# Reading a Nanobody Interface on a Helical Streptococcal Protein

The surface in question is a ridge of helices with a short loop at one end. Its middle is greasy, lined with leucine, methionine and aromatic side chains. Around that lies a polar rim rich in glutamine and serine, with a few charged residues at the far edge. The target is UPF0342 protein HF992_08010 from *Streptococcus*, and the binder is a nanobody, a single antibody domain that makes contact through three variable loops (CDR1 to CDR3) and part of its framework.

All structures and binding outcomes described here are computed, not measured in a lab.

Target sequence: MSENIYDLANHLERAIRKLPEYEAVASAKKEIEQNPEAATLFKEYTDFQAELQGLMQTGQLPSQDLQDRMKELSQRLEANAIVSNYLVKQQQLSVYLSDIERIVFKPLQDLI

Starting nanobody sequence: QVKLEESGGGLVQAGGSLRLSCAASGSISSYNFMGWFRQAPGKEREFVADIKKNGLSAYYADSVKGRFTIYRDNYKNTVYLQMNSLKPEDTAVYYCNALPQFELPLYWGQGTQVTVSS

Folding the sequences together gives this model.
């Protein structure tokens, strides 16, 4: 075997792309892209999540207005079957990738 | 539903160290970031540190840089704050927070008291 660590990493990347969980997320994303209402809502979700992450890293607490916007958007996400399905599939994939991540980073964890 | 439980607070003399822990329990297994804020009596809650999912991208408030270290264990969904060279000014209730990767609610713990005596 003459494969180096980067060849092994590329093999893992390809194997991840073949997971049923990966394919489920990819399919759900295409459904969002094919539905204008879902696509708009998904953009609102991603924009809001980026806003929240940026706010927290500047040391600011979410205002009451921001918290109210969060609740309203969450209710709309739950009500949209296409977007909520995508988010559920992403959570399922993340559980699987979490196990792979643990294995891959165990050598680093042993040195910390 | 998610529950954040902090631990590790207490009374310590200036110059001492404490390690805070915050474990996330519930149905969510992946968090985009986890972090810490603190609130001293009569003051607004302020940012201390956070760390992204990769466990390497950490950010710190200037007031704690070089003294505090944040790290996380994604398998346990737990974030830690190692606090060294503690000063009386670090006295506060320390709150854990977490943002799930695929949900919007930002979750907060109920806080753990850290008291640094001079």
């Amino acid at each position: 075997m003459s494969e180096n660590i980067y060849d092994l990493a590329n093999h893992l990347e390809r194997a991840i792309r073949k997971l049923p969980e990966y394919e489920a997320v990819a399919s759900a994303k295409k459904e969002i892209e094919q539905n204008p209402e879902a696509a708009t809502l998904f953009k609102e979700y991603t924009d809001f999540q980026a806003e929240l992450q940026g706010l927290m890293q500047t040391g600011q607490l979410p205002s009451q207005d921001l918290q109210d916007r969060m609740k309203e958007l969450s209710q709309r996400l739950e009500a949209n079957a296409i977007v909520s399905n995508y988010l559920v599939k992403q959570q399922q994939l993340s559980v699987y990738l979490s196990d792979i991540e643990r294995i891959v980073f165990k050598p680093l964890q042993d040195l910390i | 539903q998610v529950k954040l439980e902090e631990s590790g607070g207490g009374l310590v003399q200036a110059g001492g160290s404490l390690r805070l822990s915050c474990a996330a329990s519930g149905s969510i297994s992946s968090y985009n970031f986890m972090g810490w804020f603190r609130q001293a009596p009569g003051k607004e809650r302020e940012f201390v540190a956070d760390i992204k999912k990769n466990g390497l991208s950490a950010y710190y408030a200037d007031s704690v840089k070089g003294r505090f270290t944040i790290y996380r264990d994604n398998y346990k969904n737990t974030v830690y704050l190692q606090m060294n060279s503690l000063k009386p000014e670090d006295t506060a209730v320390y709150y854990c927070n977490a943002l799930p990767q695929f949900e919007l609610p930002l979750y907060w713990g109920q806080g753990t008291q850290v008291t640094v005596s001079s």

Residue numbers simply count along each chain as shown. In the starting model, the binder's CDR3 residue L104 sits among target residues Y45, F48, L73 and L77. Binder F33, in CDR1, covers Q53 and M56, while F102, in CDR3, lies on Q90 and Q91. Framework residues F37, R45 and W108 cover L61 in the target's loop, and K53 in CDR2 pairs with the acidic E101. Each candidate below changes one or two binder residues and is compared with the reference, the best design so far.

1. The first candidate is F33→N + Q101→N. Predicted interface score for this pair against the target: likely far worse than that of the reference, which stays in place. F33 packs against target residues Q53 and M56, and Q101 hydrogen-bonds through its backbone to Y45 and Q49. With both mutations, neither new side chain has a reliable modelled position. Asparagine is smaller and more polar than phenylalanine, so it probably covers M56 less well, but the pair can't show how much each mutation matters.

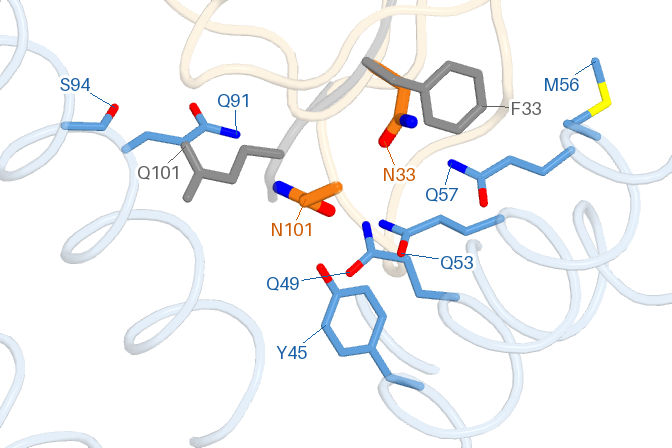
F33→N + Q101→N laid onto the earlier pose, with old side chains in gray, new ones in orange and target residues including Y45, Q49, Q53 and M56 in blue. Throughout, dashed lines are the polar contacts of just the one model drawn; the description keeps to bonds found in a majority of the models.

2. Next comes N32→T, in CDR1. I'd call it neutral for binding the target, as far as the prediction goes, and the reference is kept. N32 only grazes the target's Q53, and so does the threonine. Both side chains are small, uncharged and polar, which plausibly explains why the swap matters so little.

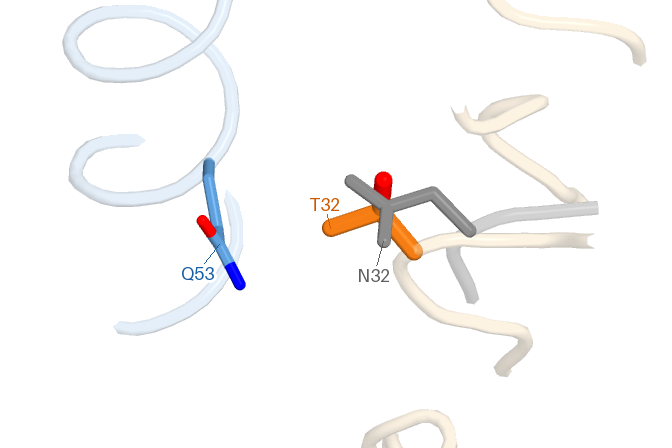
N32→T beside target residue Q53.

3. This candidate carries P100→K, in CDR3. My annotation: probably a worse binder, so the reference keeps its proline. P100 sits at the edge of the interface, lightly touching Q49 on the target. The lysine is longer and positively charged, and the model can't place it with confidence. The contacts alone don't explain the loss.

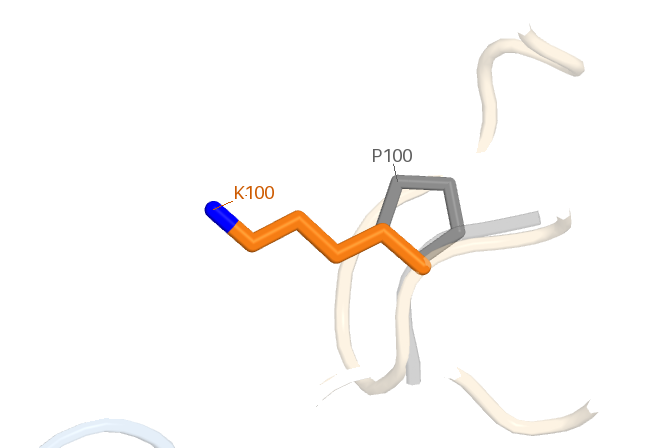
P100→K, with no target residue close enough to be drawn.

4. Here the mutations are F33→Y + P105→M. Predicted outcome: the pair leaves the complex with the target about unchanged, and neither mutation is carried forward. Y33 still covers Q53 and M56, as the phenylalanine does. At 105, proline brushes M70 and S74, while methionine brushes only M70. Nearby, the backbone of binder L104 gains a hydrogen bond to S74. Tyrosine keeps the aromatic ring, which probably helps it stand in for phenylalanine.

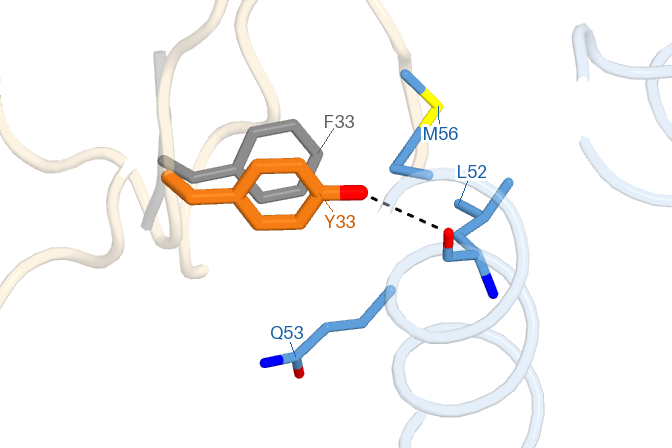
F33→Y near target residues L52, Q53 and M56.

5. S29→D + P100→Q changes CDR1 and CDR3 together. Predicted interface score against the target: likely worse than that of the reference, which remains. S29 lightly touches S94 and V95 on the target, and P100 touches Q49. Neither replacement settles into a dependable position. Aspartate brings a negative charge to a spot where the serine's neighbors, S94 and V95, offer no opposite charge. That may contribute, though the glutamine could be equally responsible.

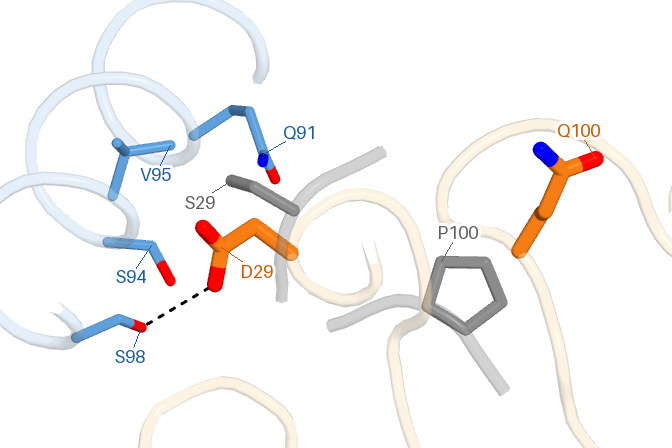
S29→D + P100→Q near target residues Q91, S94, V95 and S98.

6. This candidate pairs D50→M, in CDR2, with L104→R, in CDR3. I'd call it a loser for binding the target, on the model's evidence, and the reference is unchanged. D50 only skims Q57, but L104 is buried against target residues Y45, F48, L73 and L77. Neither new side chain is placed reliably. A charged arginine is a poor match for such a greasy patch, a likely reason for the loss, although D50→M may share the blame.

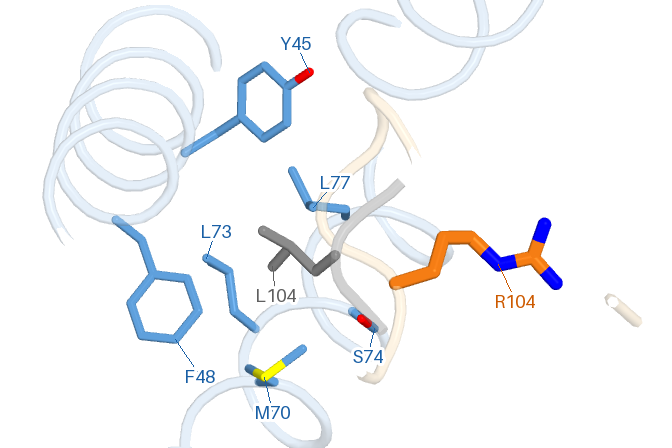
L104→R near target residues Y45, F48, M70, L73, S74 and L77.

7. S30→Y + F102→Y puts a tyrosine in CDR1 and another in CDR3. My annotation: probably a worse binder, and the reference stands. S30 has slight contact with S94, whereas F102 lies against Q90 and Q91. Neither tyrosine has a trustworthy modelled position. One is much bulkier than the serine it replaces, and the other adds a polar hydroxyl to a phenylalanine. Either change could be the cause, and the contacts don't decide between them.

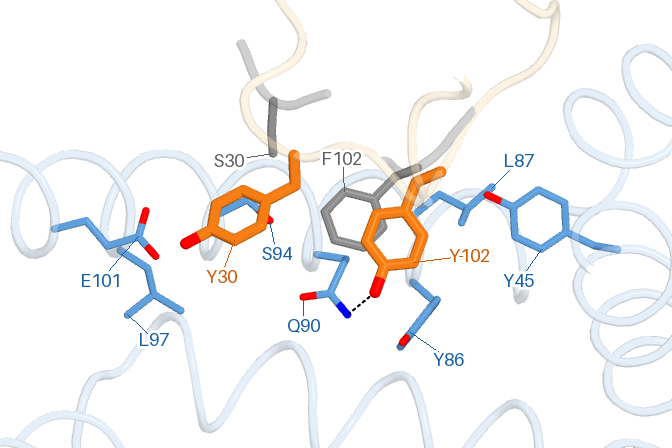
S30→Y + F102→Y near target residues Y45, L87, Q90 and S94.

8. D50→N now tests that CDR2 position alone. Predicted outcome: it leaves the complex with the target about unchanged, so D50 stays in the reference. The aspartate merely skims Q57. The asparagine side chain forms a hydrogen bond to the backbone of M56, and binder L104 also reaches S74. These extra contacts bring no clear predicted gain, and the model doesn't show why.

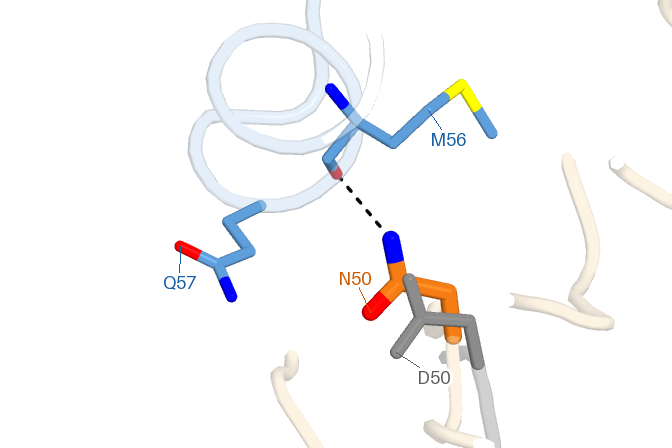
D50→N near target residues M56 and Q57.

9. F102→Q is a single mutation in CDR3. Predicted interface score against the target: likely far worse than that of the reference, which keeps F102. The phenylalanine packs on Q90 and Q91, while the glutamine has no reliable modelled position. With nothing else changed, the loss belongs to this position. The probable reason is that glutamine gives up a large, nonpolar aromatic ring for a smaller polar group.

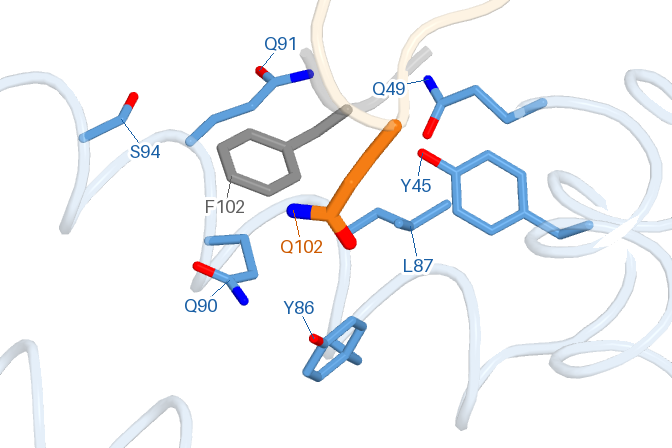
F102→Q laid onto the earlier pose, near target residues Y45, Q49, L87, Q90 and Q91.

10. N97→W, also in CDR3, is tried alone. I'd call it a winner for binding the target, by prediction, and W97 joins the reference. The asparagine only grazes M56, but the tryptophan packs firmly against it. Binder F33 loses its own contact with M56 in exchange. Tryptophan's larger aromatic surface probably suits the greasy methionine, at least in this version of the interface.

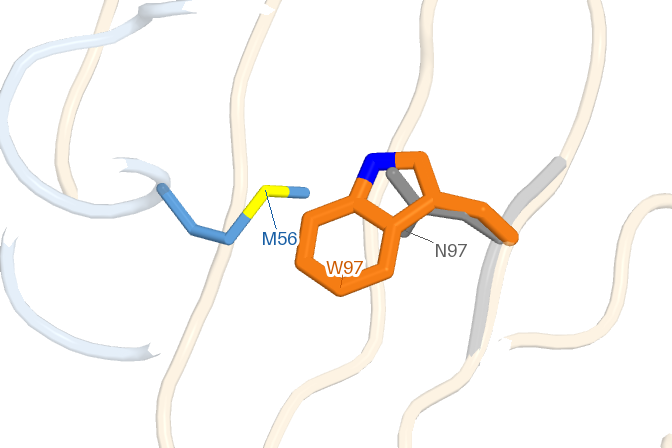
N97→W beside target residue M56.

11. Two more CDR3 mutations come together in P100→S + E103→P. My annotation: probably a better binder, and both become part of the reference. S100 still only grazes Q49. P103 packs on E78 and makes a backbone hydrogen bond to S74, where E103 had only light contact with Y45 and Q49. Elsewhere, N32 and K53 gain hydrogen bonds to Q49 and S94, while F102 loses contact with Q90 and S94. Uncharged proline can sit beside the acidic E78 without the repulsion glutamate would bring, a plausible part of the gain, but the pair shares the credit.

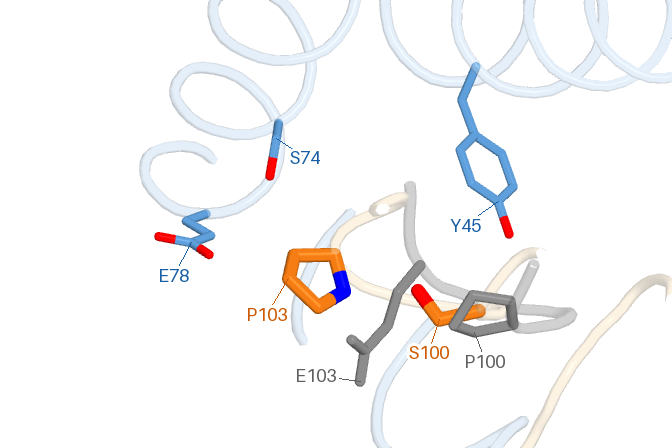
P100→S + E103→P near target residues Y45, S74 and E78.

12. Q101→R + P105→E adds one positive and one negative charge to CDR3. Predicted outcome: the pair strongly stabilizes the complex with the target, and both mutations are carried forward. R101 keeps the backbone hydrogen bond to Y45 but loses the glutamine's contacts with Q90 and Q91. E105 grazes M70, just as the proline does. N32 and F33 now pack on Q49, and L104 reaches M70 but leaves Q49. These modest shifts don't explain so large a gain, and neither mutation can claim it alone.

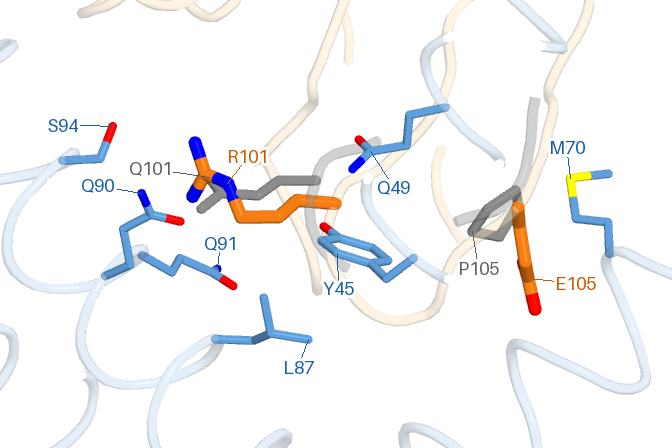
Q101→R + P105→E near target residues Y45, Q49, M70, Q90 and Q91.

13. K53→I + W97→N changes CDR2 and returns position 97 to its original asparagine. Predicted interface score against the target: likely better than that of the reference, so both mutations are adopted. K53 only grazes S94, and I53 has no lasting contact. N97 touches M56 lightly where W97 packed on it, but F33 regains M56 and adds L52. N32 loses its hydrogen bonds to Y45 and Q49. The smaller asparagine may leave more of M56 for F33, though K53→I could also contribute.

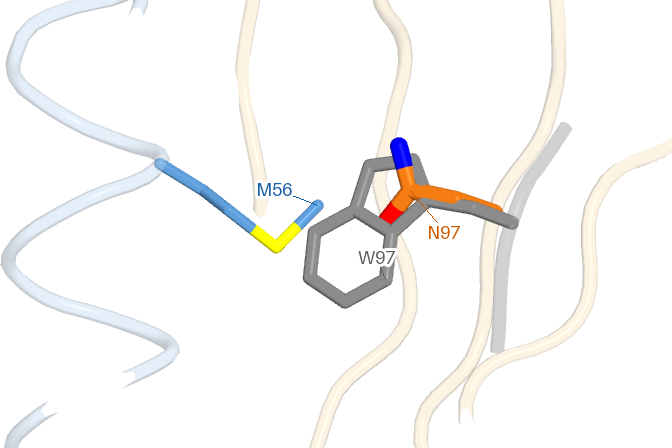
W97→N beside target residue M56.

14. K52→L + L104→R replaces a lysine in CDR2 and a leucine in CDR3. I'd call the pair a clear loser for binding the target, with a large predicted drop, and the reference holds. K52 hydrogen-bonds to Q53. L104 packs against Y45, F48, M70, L73, S74 and L77, and its backbone also bonds to S74. Neither replacement is placed dependably. Arginine's charge is again ill-suited to the greasy pocket, while leucine can't replace lysine's side-chain hydrogen bond, so both may hurt.

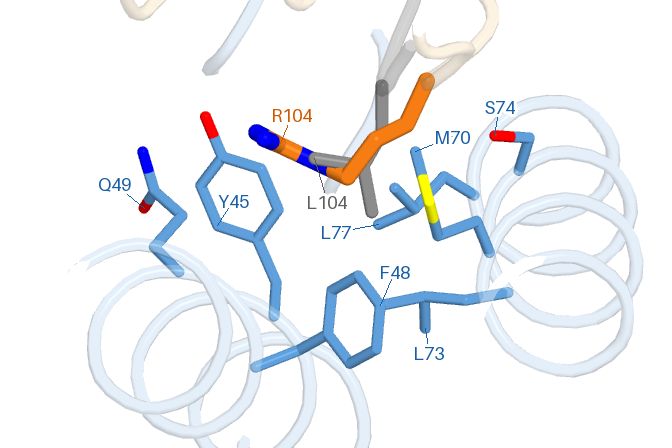
L104→R near target residues Y45, F48, M70, L73 and L77.

15. Both mutations in S30→R + F33→L fall in CDR1. My annotation: probably a worse binder, leaving the reference as it is. R30 gains packing on Q91, which the serine only grazes. L33 keeps Q53 but loses L52 and M56, and D50 gives up its contacts with Q53. Leucine is smaller than phenylalanine and has no ring, which likely accounts for some of the lost coverage, but the arginine can't be ruled out.

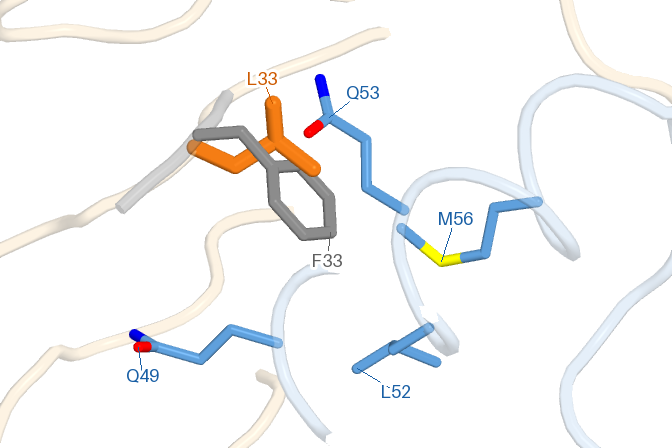
F33→L near target residues Q49, L52, Q53 and M56.

16. S27→E + S30→Q also changes CDR1. Predicted outcome: the pair leaves the complex with the target about unchanged, and the reference keeps both serines. E27 packs on V95 and forms a salt bridge with R102, but it also sits near D99, which has the same charge. Q30 has no lasting contact, where S30 grazes Q91. The attraction to R102 and the repulsion from D99 may roughly cancel.

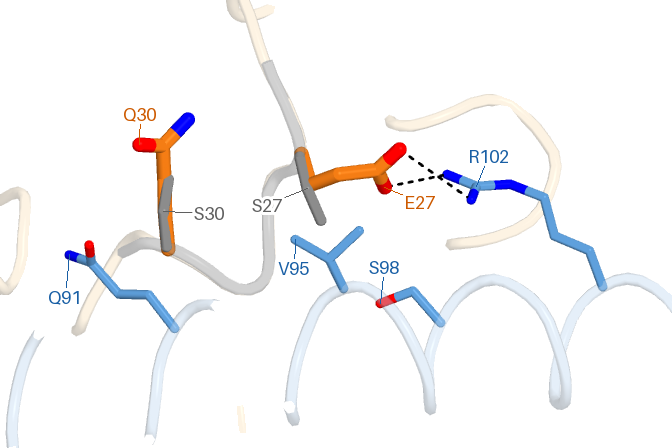
S27→E + S30→Q near target residues Q91, V95, S98 and R102.

The best design overall is candidate 13. It differs from the start by K53→I, P100→S, Q101→R, E103→P and P105→E, and it is predicted to bind far better.

Final nanobody sequence: QVKLEESGGGLVQAGGSLRLSCAASGSISSYNFMGWFRQAPGKEREFVADIKINGLSAYYADSVKGRFTIYRDNYKNTVYLQMNSLKPEDTAVYYCNALSRFPLELYWGQGTQVTVSS

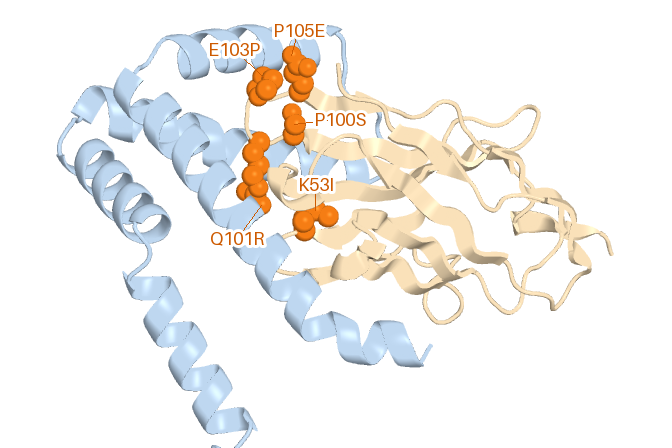
The whole final complex, with the target in pale blue, the binder in pale orange and the side chains that differ from the start as orange spheres.

What does this target want from a binder? The predictions favor a greasy CDR3 anchor first. Leucine at 104 fills the pocket formed by Y45, F48, M70, L73 and L77, and both pairs that put arginine there do worse. Phenylalanine at 102 matters too: glutamine alone is far worse, and a pair containing tyrosine also loses. In the final model, F102 covers L77, L87 and V88.

At 33, an aromatic side chain looks best for covering Q53 and M56. Tyrosine is tolerated, while the pairs with asparagine or leucine fall behind. Position 97 depends on its surroundings, since tryptophan helps at one stage and asparagine returns in a later winning pair.

Polar side chains suit the rim. K52 and D50 both hydrogen-bond to Q53 in the final model. Asparagine is acceptable at 50, and threonine at 32. N74 and R72 engage the acidic E101, though neither was varied.

The winning pairs support serine at 100, arginine at 101, proline at 103, glutamic acid at 105 and isoleucine at 53, but their separate contributions remain unknown. What the predictions advise against is clearer: charge in the greasy pocket, loss of the ring at 102, and lysine at 100. They also give no reason to enlarge S30, since none of the pairs that do so improves on the reference.